Variants of a minibinder against urease accessory protein UreE

The target is urease accessory protein UreE from Pseudomonadota: MLTISKLIPQGQGLAPVLLRRASTMELDWDVRQKSRFEATDSAGRQLGVFLPRGTVVRGGDVLVAEDGSLVKVDAAPQPVLRITPCSSHGTAFDLTRAAYHLGNRHVPIELKPDHLKIEPDHVLADMLRAMHLTVLAVNEPFEPENGAYATGGHAHDHDGEPEHVHGPGCQHAH

The starting minibinder is: GGMTPRERRRYNALTRRYERLDAALRRAEAVPGNSRRKVARIDELLRAIAVTANKMVALLLKNQ

A model of the two together, with the target as the first chain:
């Protein structure tokens, strides 16, 4: 089984010709939030992914296999709730309020200027509709925001910054 | 960070080599049949492509 231990964020800096030969791997959020997993690429290869602990895989990232081959990650469409302001009476600030309350509940949230996404939850959907938001169940990619510690990781180089950041994802379990 | 001008020139040269190897591979694959000569040529090209790609990726990761 071929292994992958390196990732190039968003394929940044890769010559386009390298990406033309790259295989693809379609993964949902449940898998992409893991640093270790097995998956099959578009060429039918079974690959073992062993990235540094705490690494999150995003759609658009490029995985580097031990033989030098490249694998583009596509974020698989999956069930999510897409949340937008009410078209008749809603404002962009309604999304800001929603994000605050969802964050208080430690809900993973995809944050965009024109929408939010969360994983399906009928209680949260009811809450959001009571806040006069439009909530649609759709099958789309899901890219929730990183927790506060994602950029300050503890397993590698620099931890000399004295800054404390509290936010969604401060929980011990991940 | 990022590549020095010398490293950028090296990366660009490797990109051109990769393009030539890829074109050669496509021509070899287009030959009808699966003669031993064809299979050996394709294998040689795939190995050269992998070496070239590894050098390019190494330059990129060194400067992250």
């Amino acid at each position: 089984m071929l292994t992958i231990s390196k990732l190039i964020p968003q394929g940044q800096g890769l010559a386009p010709v390298l990406l033309r030969r790259a295989s693809t791997m379609e993964l949902d959020w449940d898998v992409r939030q893991k640093s270790r997993f097995e998956a099959t690429d578009s060429a039918g290869r079974q690959l073992g992914v062993f990235l540094p602990r705490g690494t999150v895989v995003r759609g658009g990232d490029v995985l580097v296999a031990e033989d030098g081959s490249l694998v583009k990650v596509d974020a698989a469409p999956q069930p999510v709730l897409r949340i937008t302001p009410c078209s008749s009476h809603g404002t962009a600030f309604d999304l800001t309020r929603a994000a605050y309350h969802l964050g208080n509940r430690h809900v993973p949230i995809e944050l965009k200027p024109d929408h939010l996404k969360i994983e399906p939850d009928h209680v949260l959907a009811d809450m959001l509709r009571a806040m006069h938001l439009t909530v649609l169940a759709v099958n789309e990619p899901f890219e929730p925001e990183n927790g506060a510690y994602a950029t300050g990781g503890h397993a590698h180089d620099h931890d000399g910054e004295p800054e404390h950041v509290h936010g969604p994802g401060c929980q011990h379990a991940h | 960070g990022g590549m020095t001008p010398r490293e950028r020139r090296r990366y660009n040269a490797l990109t051109r080599r990769y393009e030539r190897l890829d074109a050669a591979l496509r021509r070899a694959e287009a030959v009808p049949g699966n003669s031993r000569r064809k299979v050996a040529r394709i294998d040689e090209l795939l190995r050269a492509i992998a070496v070239t790609a590894n050098k390019m990726v190494a330059l990129l990761l060194k400067n992250q």

All structures and binding changes here come from computational predictions for each variant, not from measurements.

Step 1. Is the predicted binding to UreE lower or higher after the mutation p.Arg26Asp in the starting binder?

Result: Higher. Arg26, in the binder's first helix, has no stable contact with the target, whereas Asp26 forms salt bridges with target Arg20 and Arg21. Replacing a positive charge with a negative one beside these arginines probably explains the gain. Elsewhere, target Arg21 loses its contact with binder Tyr18 but gains packing from binder Leu25 and a backbone hydrogen bond with binder Asp22. Binder Asn54 also gains a hydrogen bond to the backbone of target Asp67. This variant becomes the reference, the best design so far, on which further mutations are made and judged.

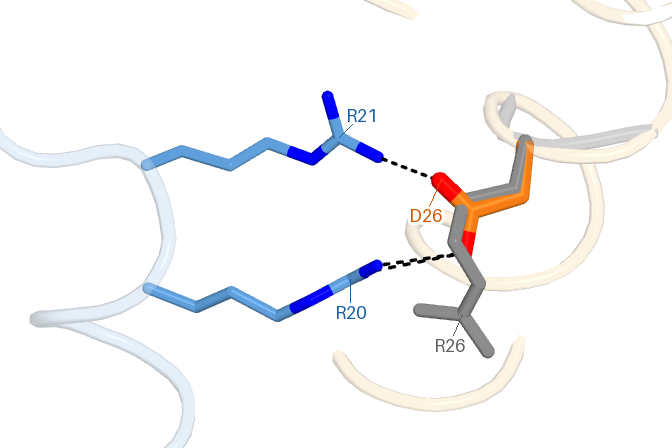
The p.Arg26Asp site with the old binder laid onto the new pose, showing the old side chain in gray, the new one in orange, and target Arg20 and Arg21 in blue. Dashes in these pictures mark polar contacts in a single prediction; only those that persist from model to model count as bonds in the text.

Step 2. Do p.Asn12Gly and p.Ala53Ser together reduce the binder's predicted affinity?

Result: No, predicted affinity seems steady. Position 12, in the binder's first helix, makes no lasting contact as either asparagine or glycine. In the second helix, Ala53 only grazes target Leu18, while Ser53 hydrogen-bonds to the backbone of target Gly68. That bond brings no evident benefit in this pairing, and the reference is unchanged.

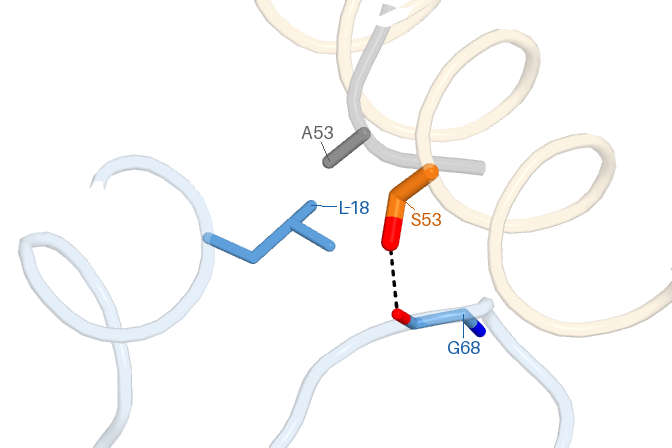
The p.Ala53Ser site with target Leu18 and Gly68.

Step 3. What is the predicted binding consequence of p.Ala53Arg?

Result: Greatly enhanced binding in the model. Where alanine hardly reaches target Leu18, binder Arg53 lies against target Leu18, Gly68, Ser69 and Leu70 and hydrogen-bonds to the backbone of Asp67 and Gly68. Arginine offers a long stem for packing and a tip that donates hydrogen bonds, a combination that seems to suit this stretch of accessible backbone. The mutation joins Asp26 in the reference.

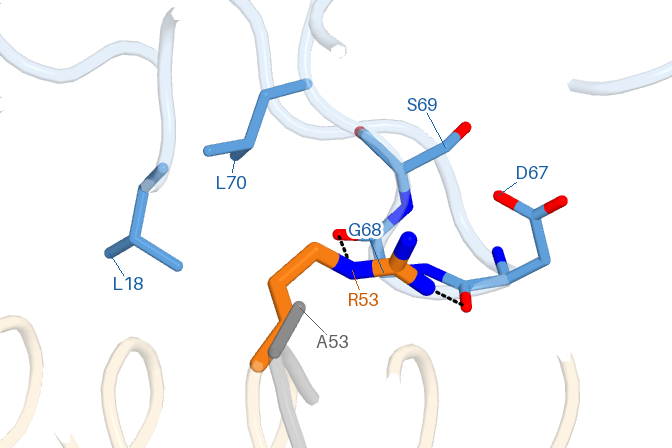
The p.Ala53Arg site with target Leu18, Asp67, Gly68, Ser69 and Leu70.

Step 4. Is the modelled binding lower or higher after p.Asp22Tyr?

Result: Lower. Asp22, in the binder's first helix, forms salt bridges with target Arg20 and Arg21 and a backbone hydrogen bond with Arg21. Tyr22 merely rests against Arg21. Binder Leu25 also loses touch with that arginine, as does binder Arg53 with target Leu70. A neutral ring appears to be a poor substitute for a negative charge here, and the reference keeps Asp22.

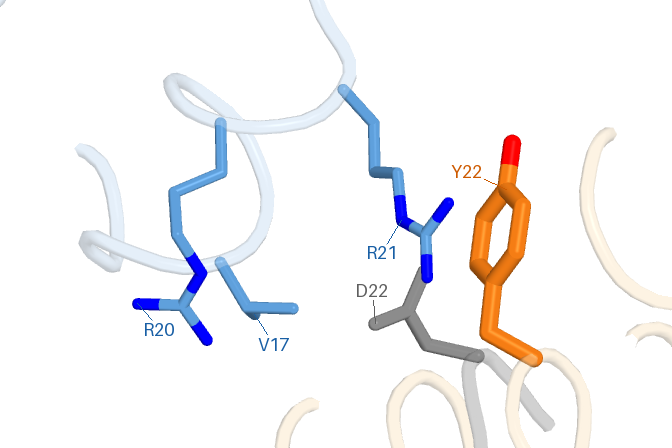
The p.Asp22Tyr site with target Val17, Arg20 and Arg21.

Step 5. Does p.Thr52Ile reduce the binder's computed affinity?

Result: No, computed affinity seems steady. Position 52 adjoins Arg53 in the binder's second helix, but consecutive helical residues point in different directions, and neither threonine nor isoleucine engages the target. A new contact between binder Asp22 and target Val17 makes no evident difference. The mutation is not kept.

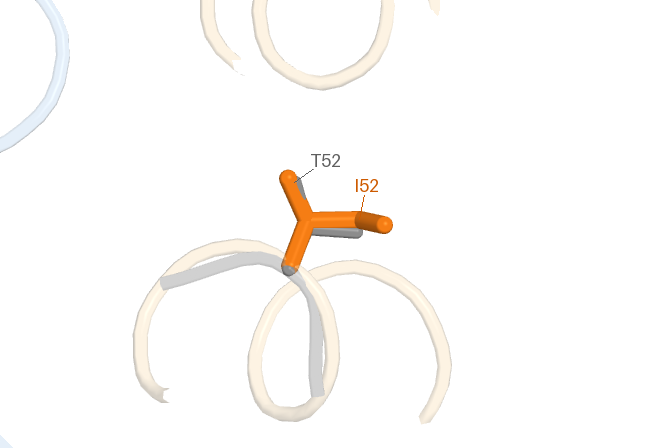
The p.Thr52Ile site, with no target residue near enough to be drawn.

Step 6. What is the expected effect of p.Glu44Arg on binding?

Result: Essentially unaltered binding is expected. Neither Glu44 nor Arg44, in the binder's second helix, holds a contact with UreE. Unlike the charge reversal at binder position 26, this one finds no partner, which is probably why it matters so little. The reference stands.

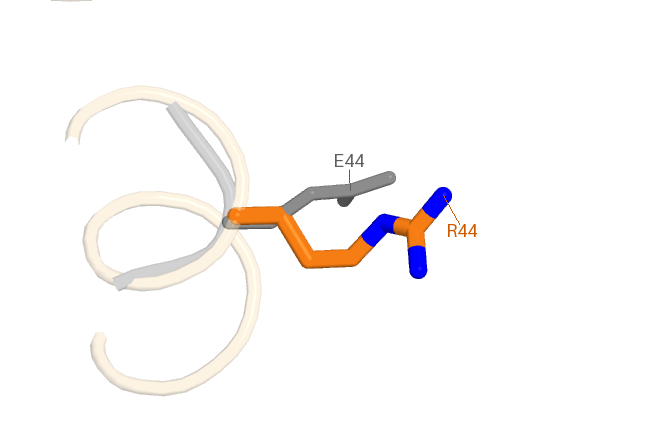
The p.Glu44Arg site, with no target residue within drawing range.

Step 7. Is the predicted binding lower or higher after p.Asp22Pro with p.Gln64Ala?

Result: Lower. Binder Pro22 only brushes target Arg21, giving up the aspartate's salt bridges and backbone hydrogen bond. At the binder's tail, Ala64 loses the glutamine's faint contact with target Leu7, Ile8 and Pro9. Target Arg21 now meets binder Tyr18 and Ile49 but loses Leu25 and its salt bridge with Asp26, and binder Arg53 leaves target Leu70. The missing charge is a plausible cause, and proline can also strain a helix, although this step does not separate the two mutations. Neither is kept.

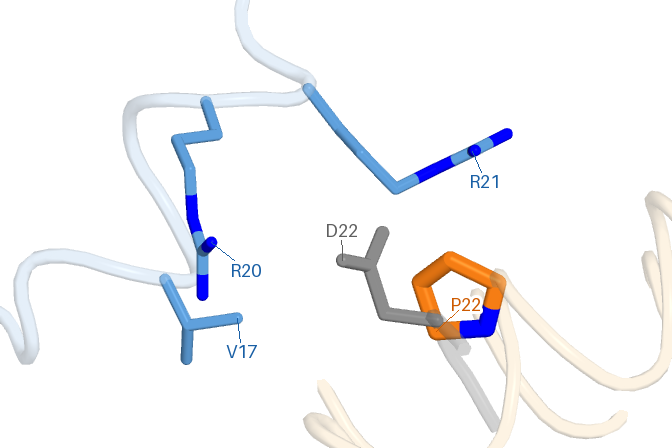
The p.Asp22Pro site with target Val17, Arg20 and Arg21.

Step 8. Do p.Tyr18Phe and p.Arg53Ala together reduce the binder's modelled affinity?

Result: Yes, modelled affinity seems to decrease sharply. In the binder's first helix, Phe18 sits against target Val17 and Leu18 just as tyrosine does. Binder Ala53, however, retains only a light touch on target Leu18, losing the arginine's packing and hydrogen bonds along target Asp67 to Leu70. Since step 3 tests the opposite exchange alone, position 53 probably accounts for most of the drop. The reference is unchanged.

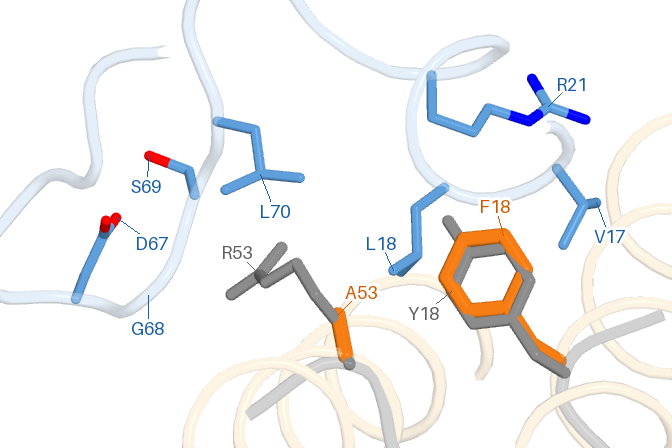
The p.Arg53Ala and p.Tyr18Phe sites with target Val17, Leu18, Arg21 and Asp67 to Leu70.

Step 9. What is the predicted binding consequence of p.Leu60Thr with p.Gln64Glu?

Result: Essentially unaltered binding in the model. Thr60, in the binder's second helix, preserves the leucine's contacts with target Ile8, Gly13 and Leu14 and adds a hydrogen bond to the Gly13 backbone. Binder Glu64 has no persistent contact, and binder Arg53 loses target Leu70. A smaller side chain thus seems tolerated at position 60, and the contact between Arg53 and Leu70 looks dispensable. Neither mutation is carried forward.

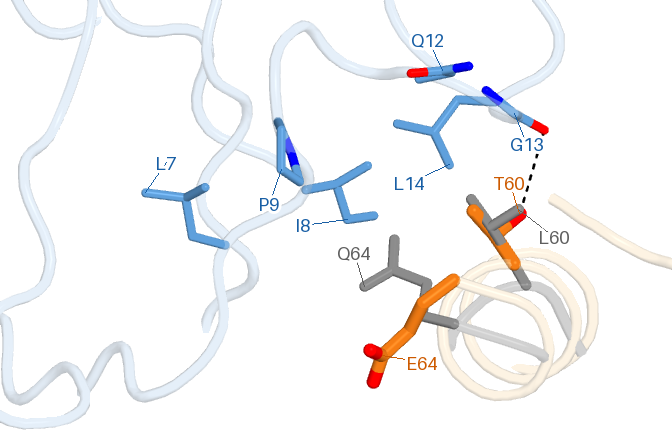
The p.Leu60Thr and p.Gln64Glu sites with target Leu7 to Pro9 and Gln12 to Leu14.

Step 10. Is the computed binding lower or higher after p.Arg53Ser?

Result: Much lower. Binder Ser53 only skims target Leu18 and Gly68, without the arginine's broad packing or its hydrogen bonds to the backbone of target Asp67 and Gly68. Together with the alanine variants and step 2, this suggests that a polar group is not enough and that reach matters too. Arg53 stays in the reference.

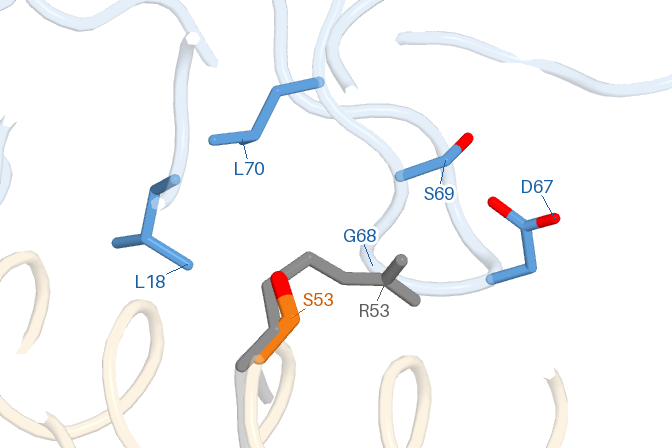
The p.Arg53Ser site with target Leu18 and Asp67 to Leu70.

Step 11. Does p.Gln64Trp reduce the binder's predicted affinity?

Result: No, predicted affinity seems steady. Binder Trp64 settles against target Ile8 and Pro9, which glutamine touches only lightly. The contacts do not explain why this extra packing brings no gain. The reference keeps Gln64.

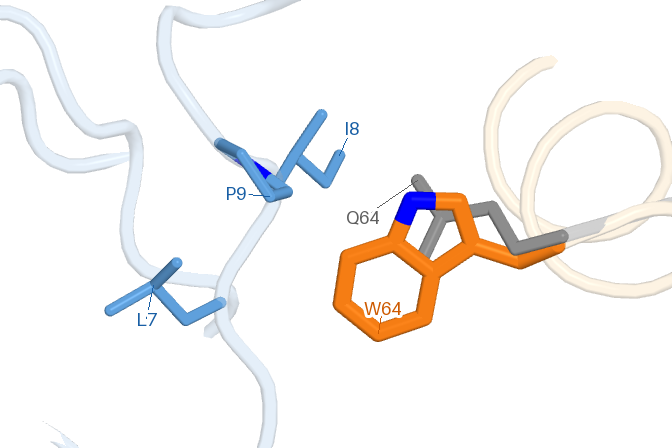
The p.Gln64Trp site with target Leu7, Ile8 and Pro9.

Step 12. What is the expected effect on binding of p.Glu19Leu with p.Asp22Asn?

Result: Reduced binding is expected. In the binder's first helix, Leu19 contacts target Val17 as glutamate does. Binder Asn22 hydrogen-bonds to target Arg21 but cannot form salt bridges. Binder Leu25 and Asp26 also lose their hold on Arg21, and binder Arg53 loses target Leu70. Because asparagine resembles aspartate in size, the result points to the lost charge at position 22, though a contribution from position 19 cannot be excluded. Both mutations are dropped.

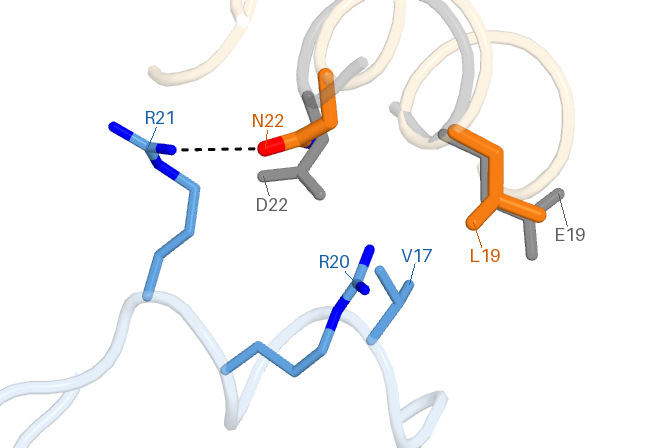
The p.Asp22Asn and p.Glu19Leu sites with target Val17, Arg20 and Arg21.

Step 13. Is the modelled binding lower or higher after p.Asn54Asp?

Result: Neither; essentially the same. Asn54, in the binder's second helix, hydrogen-bonds to the backbone of target Asp67, whereas Asp54 makes only glancing contact with Asp67 and Gly68. Binder Arg53 also stops leaning on target Ser69. These interactions appear to contribute little, and the reference remains as it is.

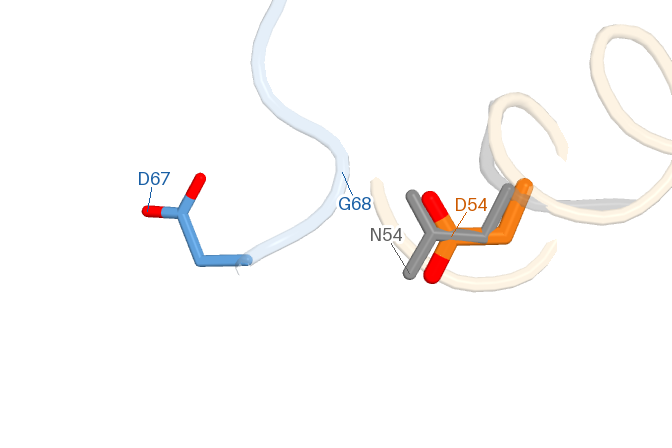
The p.Asn54Asp site with target Asp67 and Gly68.

Step 14. Do p.Ile49Met and p.Leu60Val together reduce the binder's computed affinity?

Result: No, computed affinity seems to increase. Both sit in the binder's second helix. Met49 just reaches target Arg21, where Ile49 has no stable contact, and Val60 meets target Ile8, Gly13 and Leu14 as leucine does. Elsewhere, binder Asp22 gains contact with target Val17, and binder Gln64 hydrogen-bonds to the backbone of target Leu7. The shorter valine may let the tail settle closer, but neither mutation is tested alone, so neither can take the credit. Both enter the reference.

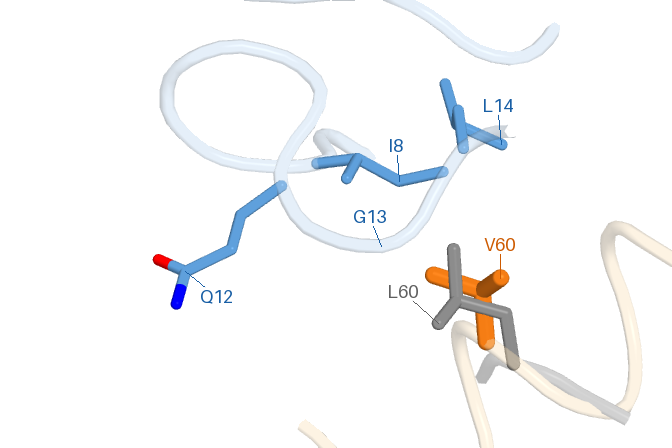
The p.Leu60Val site with target Ile8, Gln12, Gly13 and Leu14.

Step 15. What is the predicted binding consequence of p.Thr15Trp?

Result: Essentially unaltered binding in the model. Thr15, in the binder's first helix, grazes target Ala15 and Val17. Trp15 lies against target Ala15 and Pro16, but binder Tyr11 loses its own packing against Ala15, so gain and loss may cancel. The mutation is not kept.

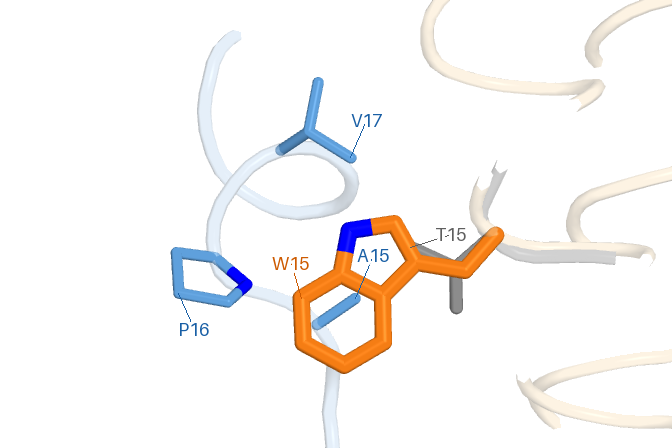
The p.Thr15Trp site with target Ala15, Pro16 and Val17.

Step 16. Is the predicted binding lower or higher after p.Tyr18Leu?

Result: Neither; essentially the same. Leucine at binder position 18 covers target Val17 and Leu18, as tyrosine and phenylalanine do. This nonpolar patch seems to accept hydrophobic side chains with or without a ring. The reference keeps Tyr18.

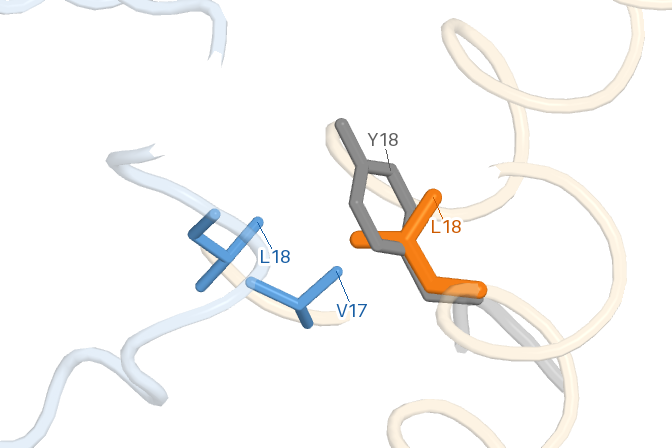
The binder's p.Tyr18Leu site with target Val17 and Leu18.

The best design overall is the reference from step 14, carrying p.Arg26Asp, p.Ile49Met, p.Ala53Arg and p.Leu60Val. It is predicted to bind far better than the starting binder, and its interface is modelled with confidence.

Its sequence is: GGMTPRERRRYNALTRRYERLDAALDRAEAVPGNSRRKVARIDELLRAMAVTRNKMVALVLKNQ

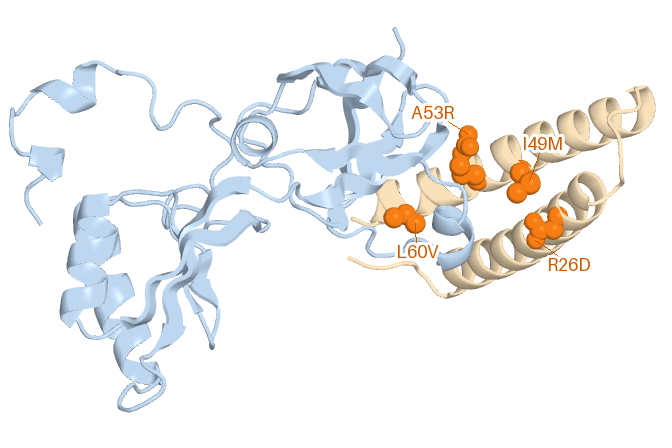
The whole final complex, with the target in pale blue, the binder in pale orange and the side chains that differ from the start as orange spheres.

The predictions favor two main anchors on a binder for this target. One is arginine at binder position 53, long enough to lie along target Leu18, Gly68 and Ser69 and bond to the backbone of Asp67 and Gly68. The other is an acidic patch, with binder Asp22 and Asp26 pairing with target Arg20 and Arg21, joined at Arg21 by binder Glu29 and the packing of Leu25.

Around these anchors, the favored design has mostly nonpolar contacts: binder Tyr18 and Met56 on target Leu18, binder Val57 on target Val64 and Leu70, and binder Val60 and Leu61 around target Ile8. Binder Tyr11 and Gln64 add hydrogen bonds to the target backbone. Leucine serves about as well as tyrosine at binder position 18, and Val60 is favored in combination with Met49.

The predictions argue against short side chains at binder position 53, arginine at 26, and removing the negative charge at 22. They show no clear reward for tryptophan at 15 or 64, or for the mutations tried at 44 and 52, which lie off the interface.